Designing a nanobody against Anaerococcus CasB

An aspartate in a loop between two helices marks one edge of this site on the putative CRISPR system CASCADE complex protein CasB from Anaerococcus. The binder is a nanobody. Every structure and binding effect described here is computed, and none has been measured.

Target sequence: MNKETNVYKTSKHILTYLENTKKESSTKAILAQLRNSINKDLGENIESLAFIFSMIPEDKLGTGKNLNYYEQTILTTLQLYAIYQQGVDRSVIYRNEDFPYKSLGQSLRSLRNPEDKSANKSVDLRFNSLISSPNYRMLEYRLRQIIKLLKAKSEEQVDFFSLSNDLYAYLLGDVNPIRIKWARDYYWNITR

Starting nanobody: QVQLQESGGGLVQAGGSLRLSCAASGTIDSIVATGWYRQAPGKEREFVATIFLFGGTNYADSVKGRFTISRDNAKNTVYLQMNSLKPEDTAVYYCAVILENPDGPGLEYAYWGQGTQVTVSS

Predicted structure:
């Protein structure tokens, strides 16, 4: 499977720009606009949309009144990044030349205590609810909640580029491989 | 602008097997799924199987357990392995690519192959 899809590459391009410039006041404003765009209609998100449309390849931009799946994937990915990096000086983006891909399940595994199953009841319920999300709107909500927990409880780096692939797969209806991947990676330490 | 070339059709006895190939070329970056459809004489075209960009698959009930769809990304080729063939499987088989609708949410069938004949004799 080719992991470096168009959404992966675009997410990598945009997030690399944002991470490299995150101390600049203009980037801080963009990140705040992205956080403020959550749960708002498109007409209420003009600043965030202007940024996204300026960074997305022209041949991937839509012409309709609703975002296409490509645009929606990029928006969600950037919103999650904007939340996760807020108030954090270190890099929050996972990068590794030898192991370039890290699933969300791998990152969320850091929330588990392998030696105390009773301590994992709450986070396991959240994780199971996340992977069982019935639609993209609910997935986005549950992702925001669990990534805030991850931020509060860890210094884990997240592979937002691979995450954008998984979000796109969800919009396409291509969900079962993603659910299985996340679950296998999240529960790994428990079964071994 | 995607070009699709089906191959692998032919005549086979009931209980036999065939493997269809659908090779894609051109501007394939937009393909989010590839499907197989079939049309028997005097009948409407019907869904057989689909494979999505990230590996999800769907099958028509009439072929579940007998047919397997797969993809070789290096060759940009989608395969339909057809086992335990029945005379009822006789049809022209078409591959089709599904693109994301660029102008809003949704998917659309954008390109179809020319078709390949599969004939299952009793």
């Amino acid at each position: 499977m080719n992991k470096e899809t168009n959404v992966y590459k675009t997410s990598k391009h945009i997030l690399t720009y944002l991470e490299n410039t995150k101390k600049e006041s203009s980037t801080k404003a963009i990140l705040a606009q992205l956080r403020n765009s959550i749960n708002k209609d498109l007409g209420e998100n003009i600043e965030s949309l202007a940024f996204i449309f300026s960074m997305i390849p022209e041949d991937k931009l839509g012409t309709g009144k609703n975002l296409n799946y490509y645009e929606q994937t990029i928006l969600t990915t950037l919103q999650l990044y904007a939340i996760y990096q807020q108030g954090v000086d270190r890099s929050v983006i996972y990068r590794n030349e030898d192991f370039p891909y890290k699933s969300l399940g791998q990152s969320l595994r850091s929330l588990r205590n392998p030696e105390d199953k009773s301590a994992n009841k709450s986070v396991d319920l959240r994780f199971n609810s996340l992977i069982s999300s019935p639609n993209y709107r609910m997935l986005e909500y549950r992702l925001r909640q669990i990534i805030k927990l991850l931020k509060a409880k860890s210094e884990e780096q997240v592979d937002f580029f691979s995450l954008s692939n998984d979000l796109y797969a969800y919009l396409l209806g291509d969900v079962n491989p993603i659910r299985i991947k996340w679950a296998r990676d999240y529960y790994w330490n428990i079964t071994r | 602008q995607v070009q699709l070339q089906e191959s692998g059709g032919g005549l086979v006895q009931a209980g036999g097997s065939l493997r269809l190939s659908c090779a894609a070329s051109g501007t394939i970056d937009s393909i989010v799924a590839t499907g197989w459809y079939r049309q028997a004489p005097g009948k409407e075209r019907e869904f057989v199987a689909t494979i999505f960009l990230f590996g999800g698959t769907n099958y028509a009930d009439s072929v579940k357990g007998r047919f397997t769809i797969s993809r070789d990304n290096a060759k940009n080729t989608v395969y339909l392995q057809m086992n335990s063939l029945k005379p009822e499987d006789t049809a022209v088989y078409y591959c089709a690519v599904i693109l994301e609708n660029p102008d809003g949410p949704g998917l659309e069938y954008a390109y179809w192959g020319q078709g390949t004949q599969v004939t299952v004799s009793s």

Numbering runs sequentially along each chain, without antibody conventions. At the start, the binder's CDR2 loop meets that aspartate, D174, and the helix carrying target Y168, while CDR3 lies against the target's stretch from T63 to Y70. Every swap is in the binder, and each mutant is compared with the working design, the best so far.

1. With S30D, P102Y and G104S, is the mutant predicted to hold the target as well as before? Yes, and even better. In CDR1, serine only grazed target K60, whereas D30 forms a salt bridge with it and a hydrogen bond with N6. In CDR3, Y102 keeps proline's backbone bond to target N68 and adds packing against K60 and Y70, while S104 stays peripheral. This mutant cannot separate the swaps' contributions, and all three enter the working design.

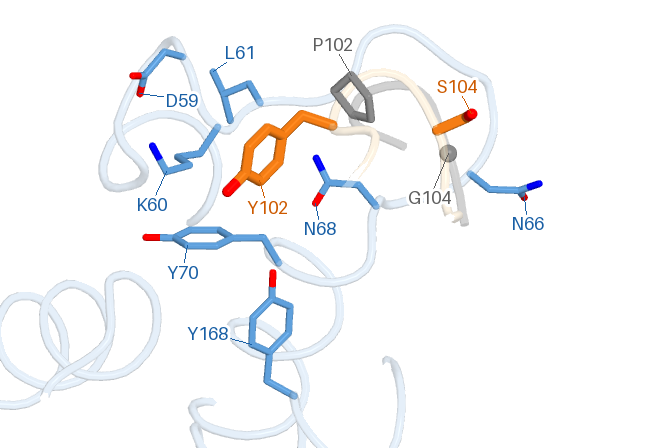
P102Y and G104S near target K60, N68 and Y70, with old side chains gray, new ones orange and target residues blue. These views use one predicted model apiece and draw its polar contacts as dashes; the text counts only contacts that most of the models share.

2. Is F52Y, in CDR2, a predicted upgrade? No, more of a sidegrade. Either ring rests against target D174, and the added hydroxyl finds no partner on the target. The working design keeps F52.

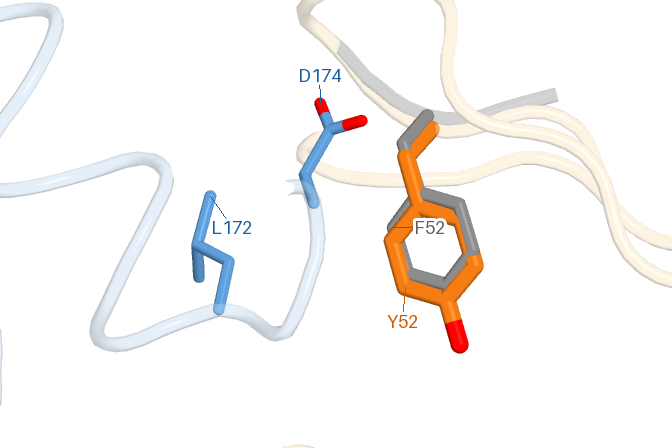
F52Y beside target L172 and D174.

3. Would Y109F likely compromise the binder's hold? Unlikely; the hold is predicted to tighten. Neither ring at this CDR3 position touches the target steadily. Elsewhere, binder E100 stops packing against target Y168 and binder D103 loses a backbone bond to T63, so the contacts do not explain the gain. F109 is carried forward.

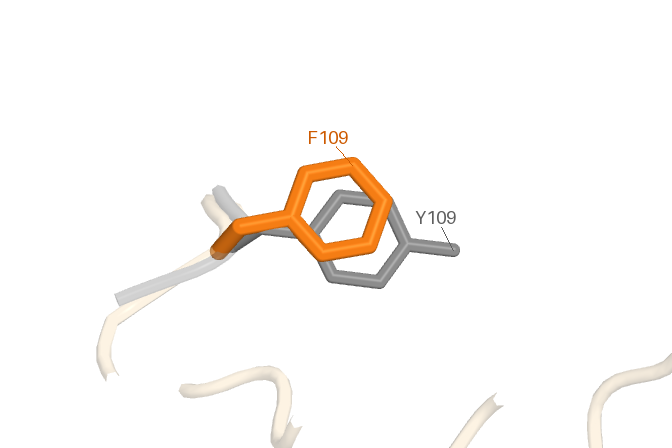
Y109F, with no target residue close enough to draw.

4. Is the F54P mutant expected to grip as well as before? No, far less well. In CDR2, F54 lies against target T5, N165, Y168, A169, L172 and D174, and its backbone hydrogen-bonds to D174. The mutant cannot be placed on the target with confidence. Proline lacks both the broad ring and a backbone NH, and either loss could matter. F54 stays.

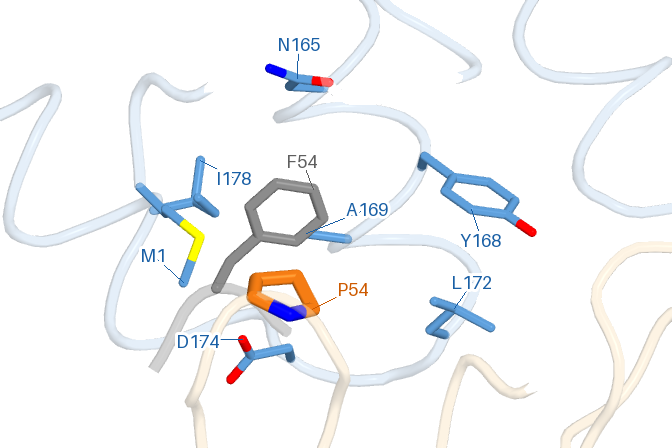
F54P among target N165, Y168, A169, L172 and D174.

5. Is Y102P, a return to the starting residue, an upgrade? No, a predicted downgrade. The backbone bond to target N68 survives and binder D103 regains a hydrogen bond to T63, but the packing against K60 and Y70 disappears. This isolates one of the first mutant's swaps and suggests that tyrosine helps by covering those side chains. Y102 stays.

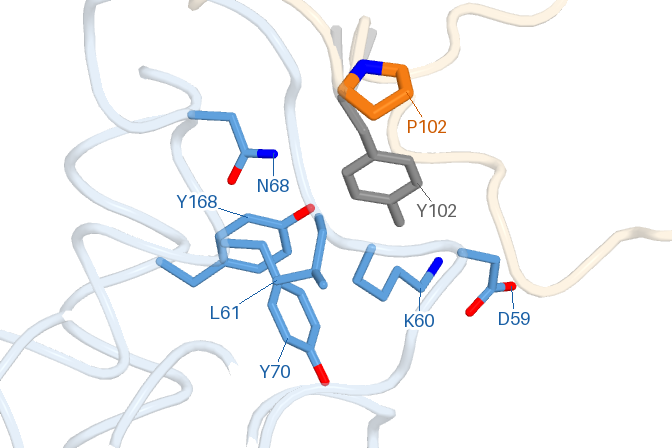
Y102P near target K60, N68 and Y70.

6. Would E100H likely weaken the hold? Yes, severely, by prediction. In CDR3, E100 hydrogen-bonds to the backbone of target Y69 and Y70, and also to Y168. Histidine packs against these tyrosines and keeps a bond to Y168, but loses the backbone bonds. A carboxylate probably suits the backbone NH groups at this helix start in a way that a ring cannot match. E100 remains.

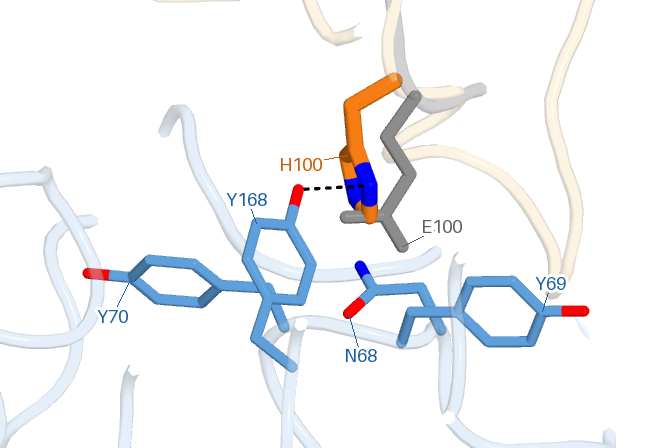
E100H beside target Y69, Y70 and Y168.

7. Does the L99K mutant hold on as well in the model? Yes, and better still. Neither leucine nor lysine makes steady target contact from this CDR3 position, and binder F54 even loses its packing against target Y168. Any benefit is presumably indirect, since the contacts offer no reason for it. K99 joins the working design.

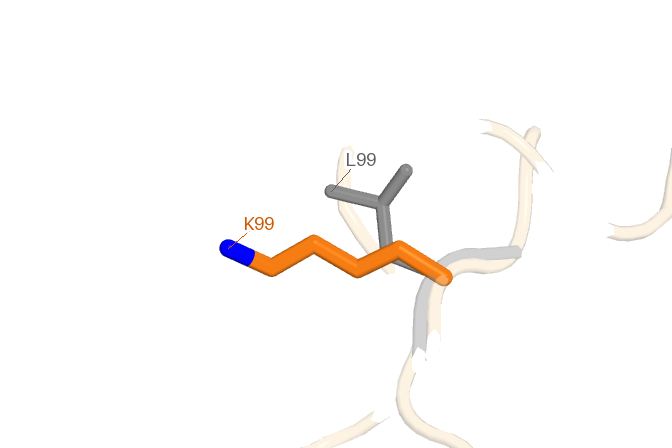
L99K, with no target residue within drawing range.

8. Does G56S, in CDR2, count as an upgrade? No, the prediction is about level. Serine keeps glycine's backbone bond to target D174, adds another hydrogen bond to it, and packs against D174 and P177. A small side chain evidently fits, but the added contacts bring no clear gain. G56 is kept.

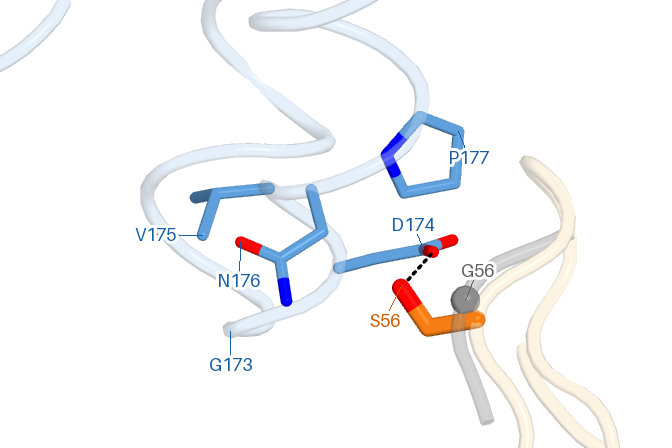
G56S near target D174 and P177.

9. Is F54Y likely to loosen the grip? Yes, the predicted grip weakens. Tyrosine keeps most of phenylalanine's contacts and gains a hydrogen bond to target N165. However, it no longer packs against M1, and binder D30 loses its bond to N6. The new bond may not repay the cost of accommodating a hydroxyl here. F54 stays.

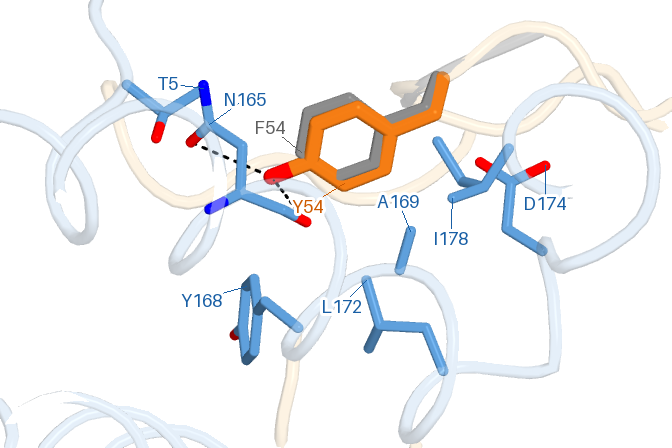
F54Y among target T5, N165, A169 and D174.

10. Is the F52K mutant predicted to bind as well as the working design? No, less well. Lysine still lies against target D174 and hydrogen-bonds to the backbone of G173, but no salt bridge appears. Meanwhile, binder L53 loses its backbone bond to D174. Since tyrosine is tolerated here, a ring may support the loop better than a flexible, charged chain. F52 remains.

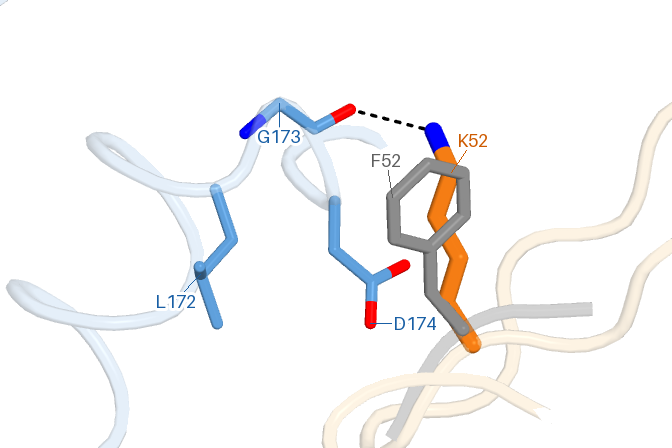
F52K beside target G173 and D174.

11. Is F54I an improvement? No, a steep predicted downgrade. Isoleucine keeps the backbone bond to target D174 and touches M1 and A169, but gives up packing against T5, N165 and D174. Binder D30 and L53 also lose their bonds to N6 and D174, respectively. Being hydrophobic seems insufficient without the ring's reach and flat shape. F54 is retained.

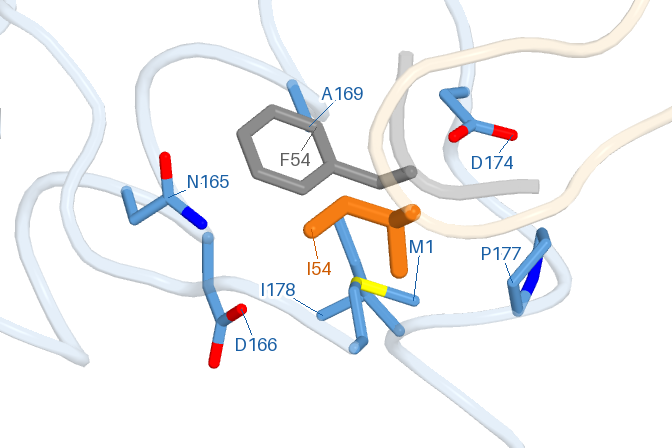
F54I near target M1, N165, A169 and D174.

12. Would D30E likely compromise the hold? Unlikely; the computed hold strengthens. Aspartate bonds to target N6 and pairs with K60, but also sits near the like-charged D59. Glutamate gives up the salt bridge, packs against T5 and N6, and bonds to N6's backbone. Binder L53 and F54 regain packing against Y168. Longer reach and relief from repulsion may both help, and E30 is carried forward.

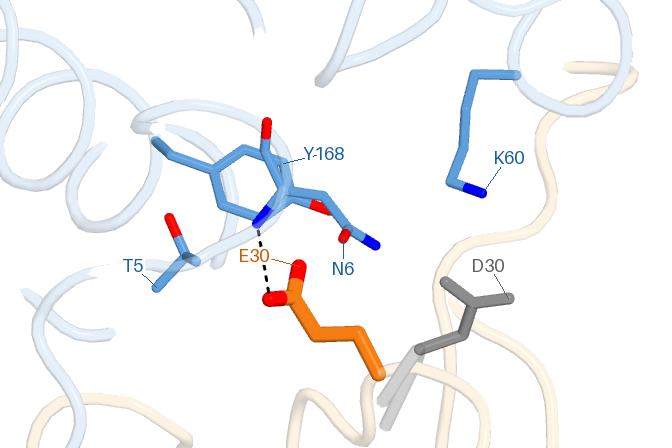
D30E near target T5, N6 and K60.

13. With E30N, V32W and L107I, is the binder expected to hold on as well? No, much less well. N30 keeps the bond to target N6's backbone but stops packing against N6. In CDR1, W32 extends valine's contacts with Y168 and L172 to T5, V7 and A169. In CDR3, I107 trades Y69 for L172. Binder L53 and F54 both lose contact with Y168, perhaps crowded by tryptophan, though no single swap can be blamed. None is kept.

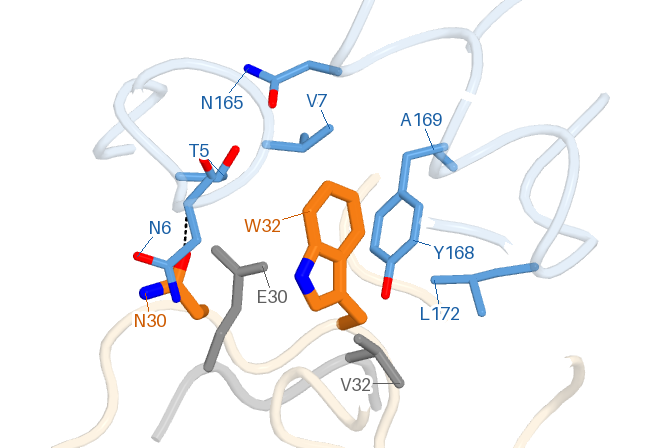
V32W and E30N among target T5, N6, V7, Y168 and L172.

14. Do V32I, E100M and Y102V add up to an upgrade? No, a large predicted downgrade, with no reliable bound arrangement to inspect. Methionine lacks the carboxylate that bonded to target Y69, Y70 and Y168, valine lacks the ring that covered K60 and Y70, and isoleucine adds bulk beside Y168 and L172. Earlier mutants cast suspicion on the changes at 100 and 102, but the effects cannot be separated. The working design stands.

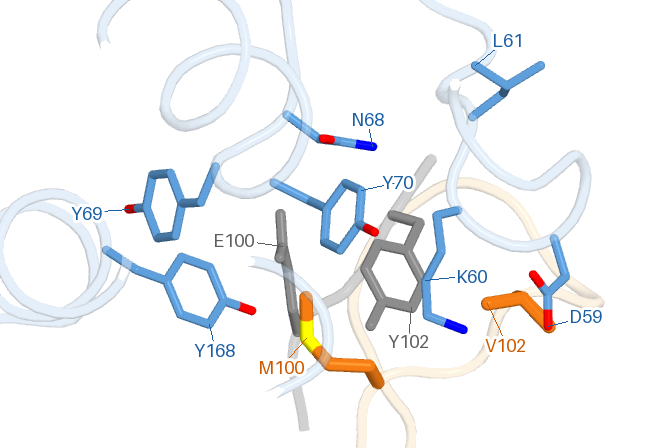
Y102V and E100M, overlaid on the working design's pose, near target K60, Y69, Y70 and Y168.

15. Would E30T likely weaken the grip? Yes, the modelled grip loosens. Threonine only brushes target K60, losing glutamate's packing against T5 and N6 and its bond to N6's backbone, probably because it is too short. Binder L53 also loses contact with Y168, and binder P105 shifts from N66 and Y69 to N68. E30 stays.

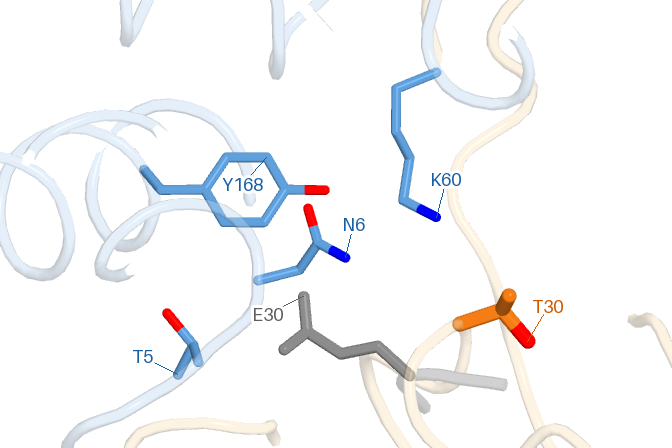
E30T near target T5, N6 and K60.

The best design overall is mutant 12, which differs from the start by S30E, L99K, P102Y, G104S and Y109F. It is predicted to bind far better, and its interface is modelled with confidence.

Final nanobody: QVQLQESGGGLVQAGGSLRLSCAASGTIDEIVATGWYRQAPGKEREFVATIFLFGGTNYADSVKGRFTISRDNAKNTVYLQMNSLKPEDTAVYYCAVIKENYDSPGLEFAYWGQGTQVTVSS

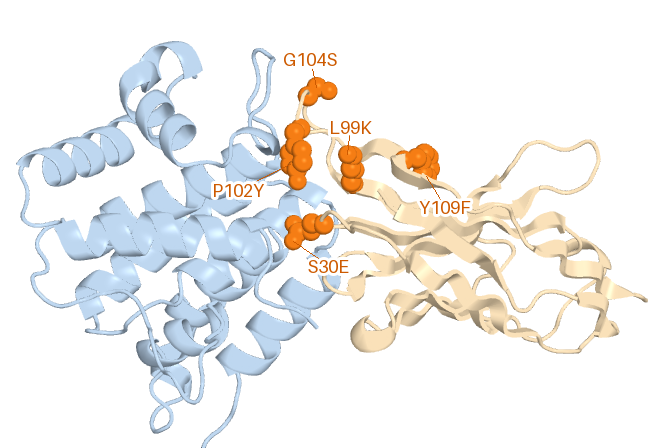
The final complex, with the target pale blue, the binder pale orange and side chains that differ from the start as orange spheres.

For this target, the predictions favor phenylalanine at binder position 54, spanning the surface around target T5, N165 and A169, with CDR2's backbone bonding to D174. They favor glutamate at 100 for the backbone of target Y69 and Y70, tyrosine at 102 over K60 and Y70, and glutamate at 30 reaching T5 and N6. Position 52 takes phenylalanine or tyrosine, and 56 takes glycine or serine. K99 and F109 are favored without steady target contact, while S104 is never tested alone.

The predictions argue against proline, isoleucine or even tyrosine at 54, lysine at 52, histidine at 100, proline at 102 and threonine at 30. Larger residues at 32 fare poorly, but only alongside other swaps, so keeping valine there is a precaution.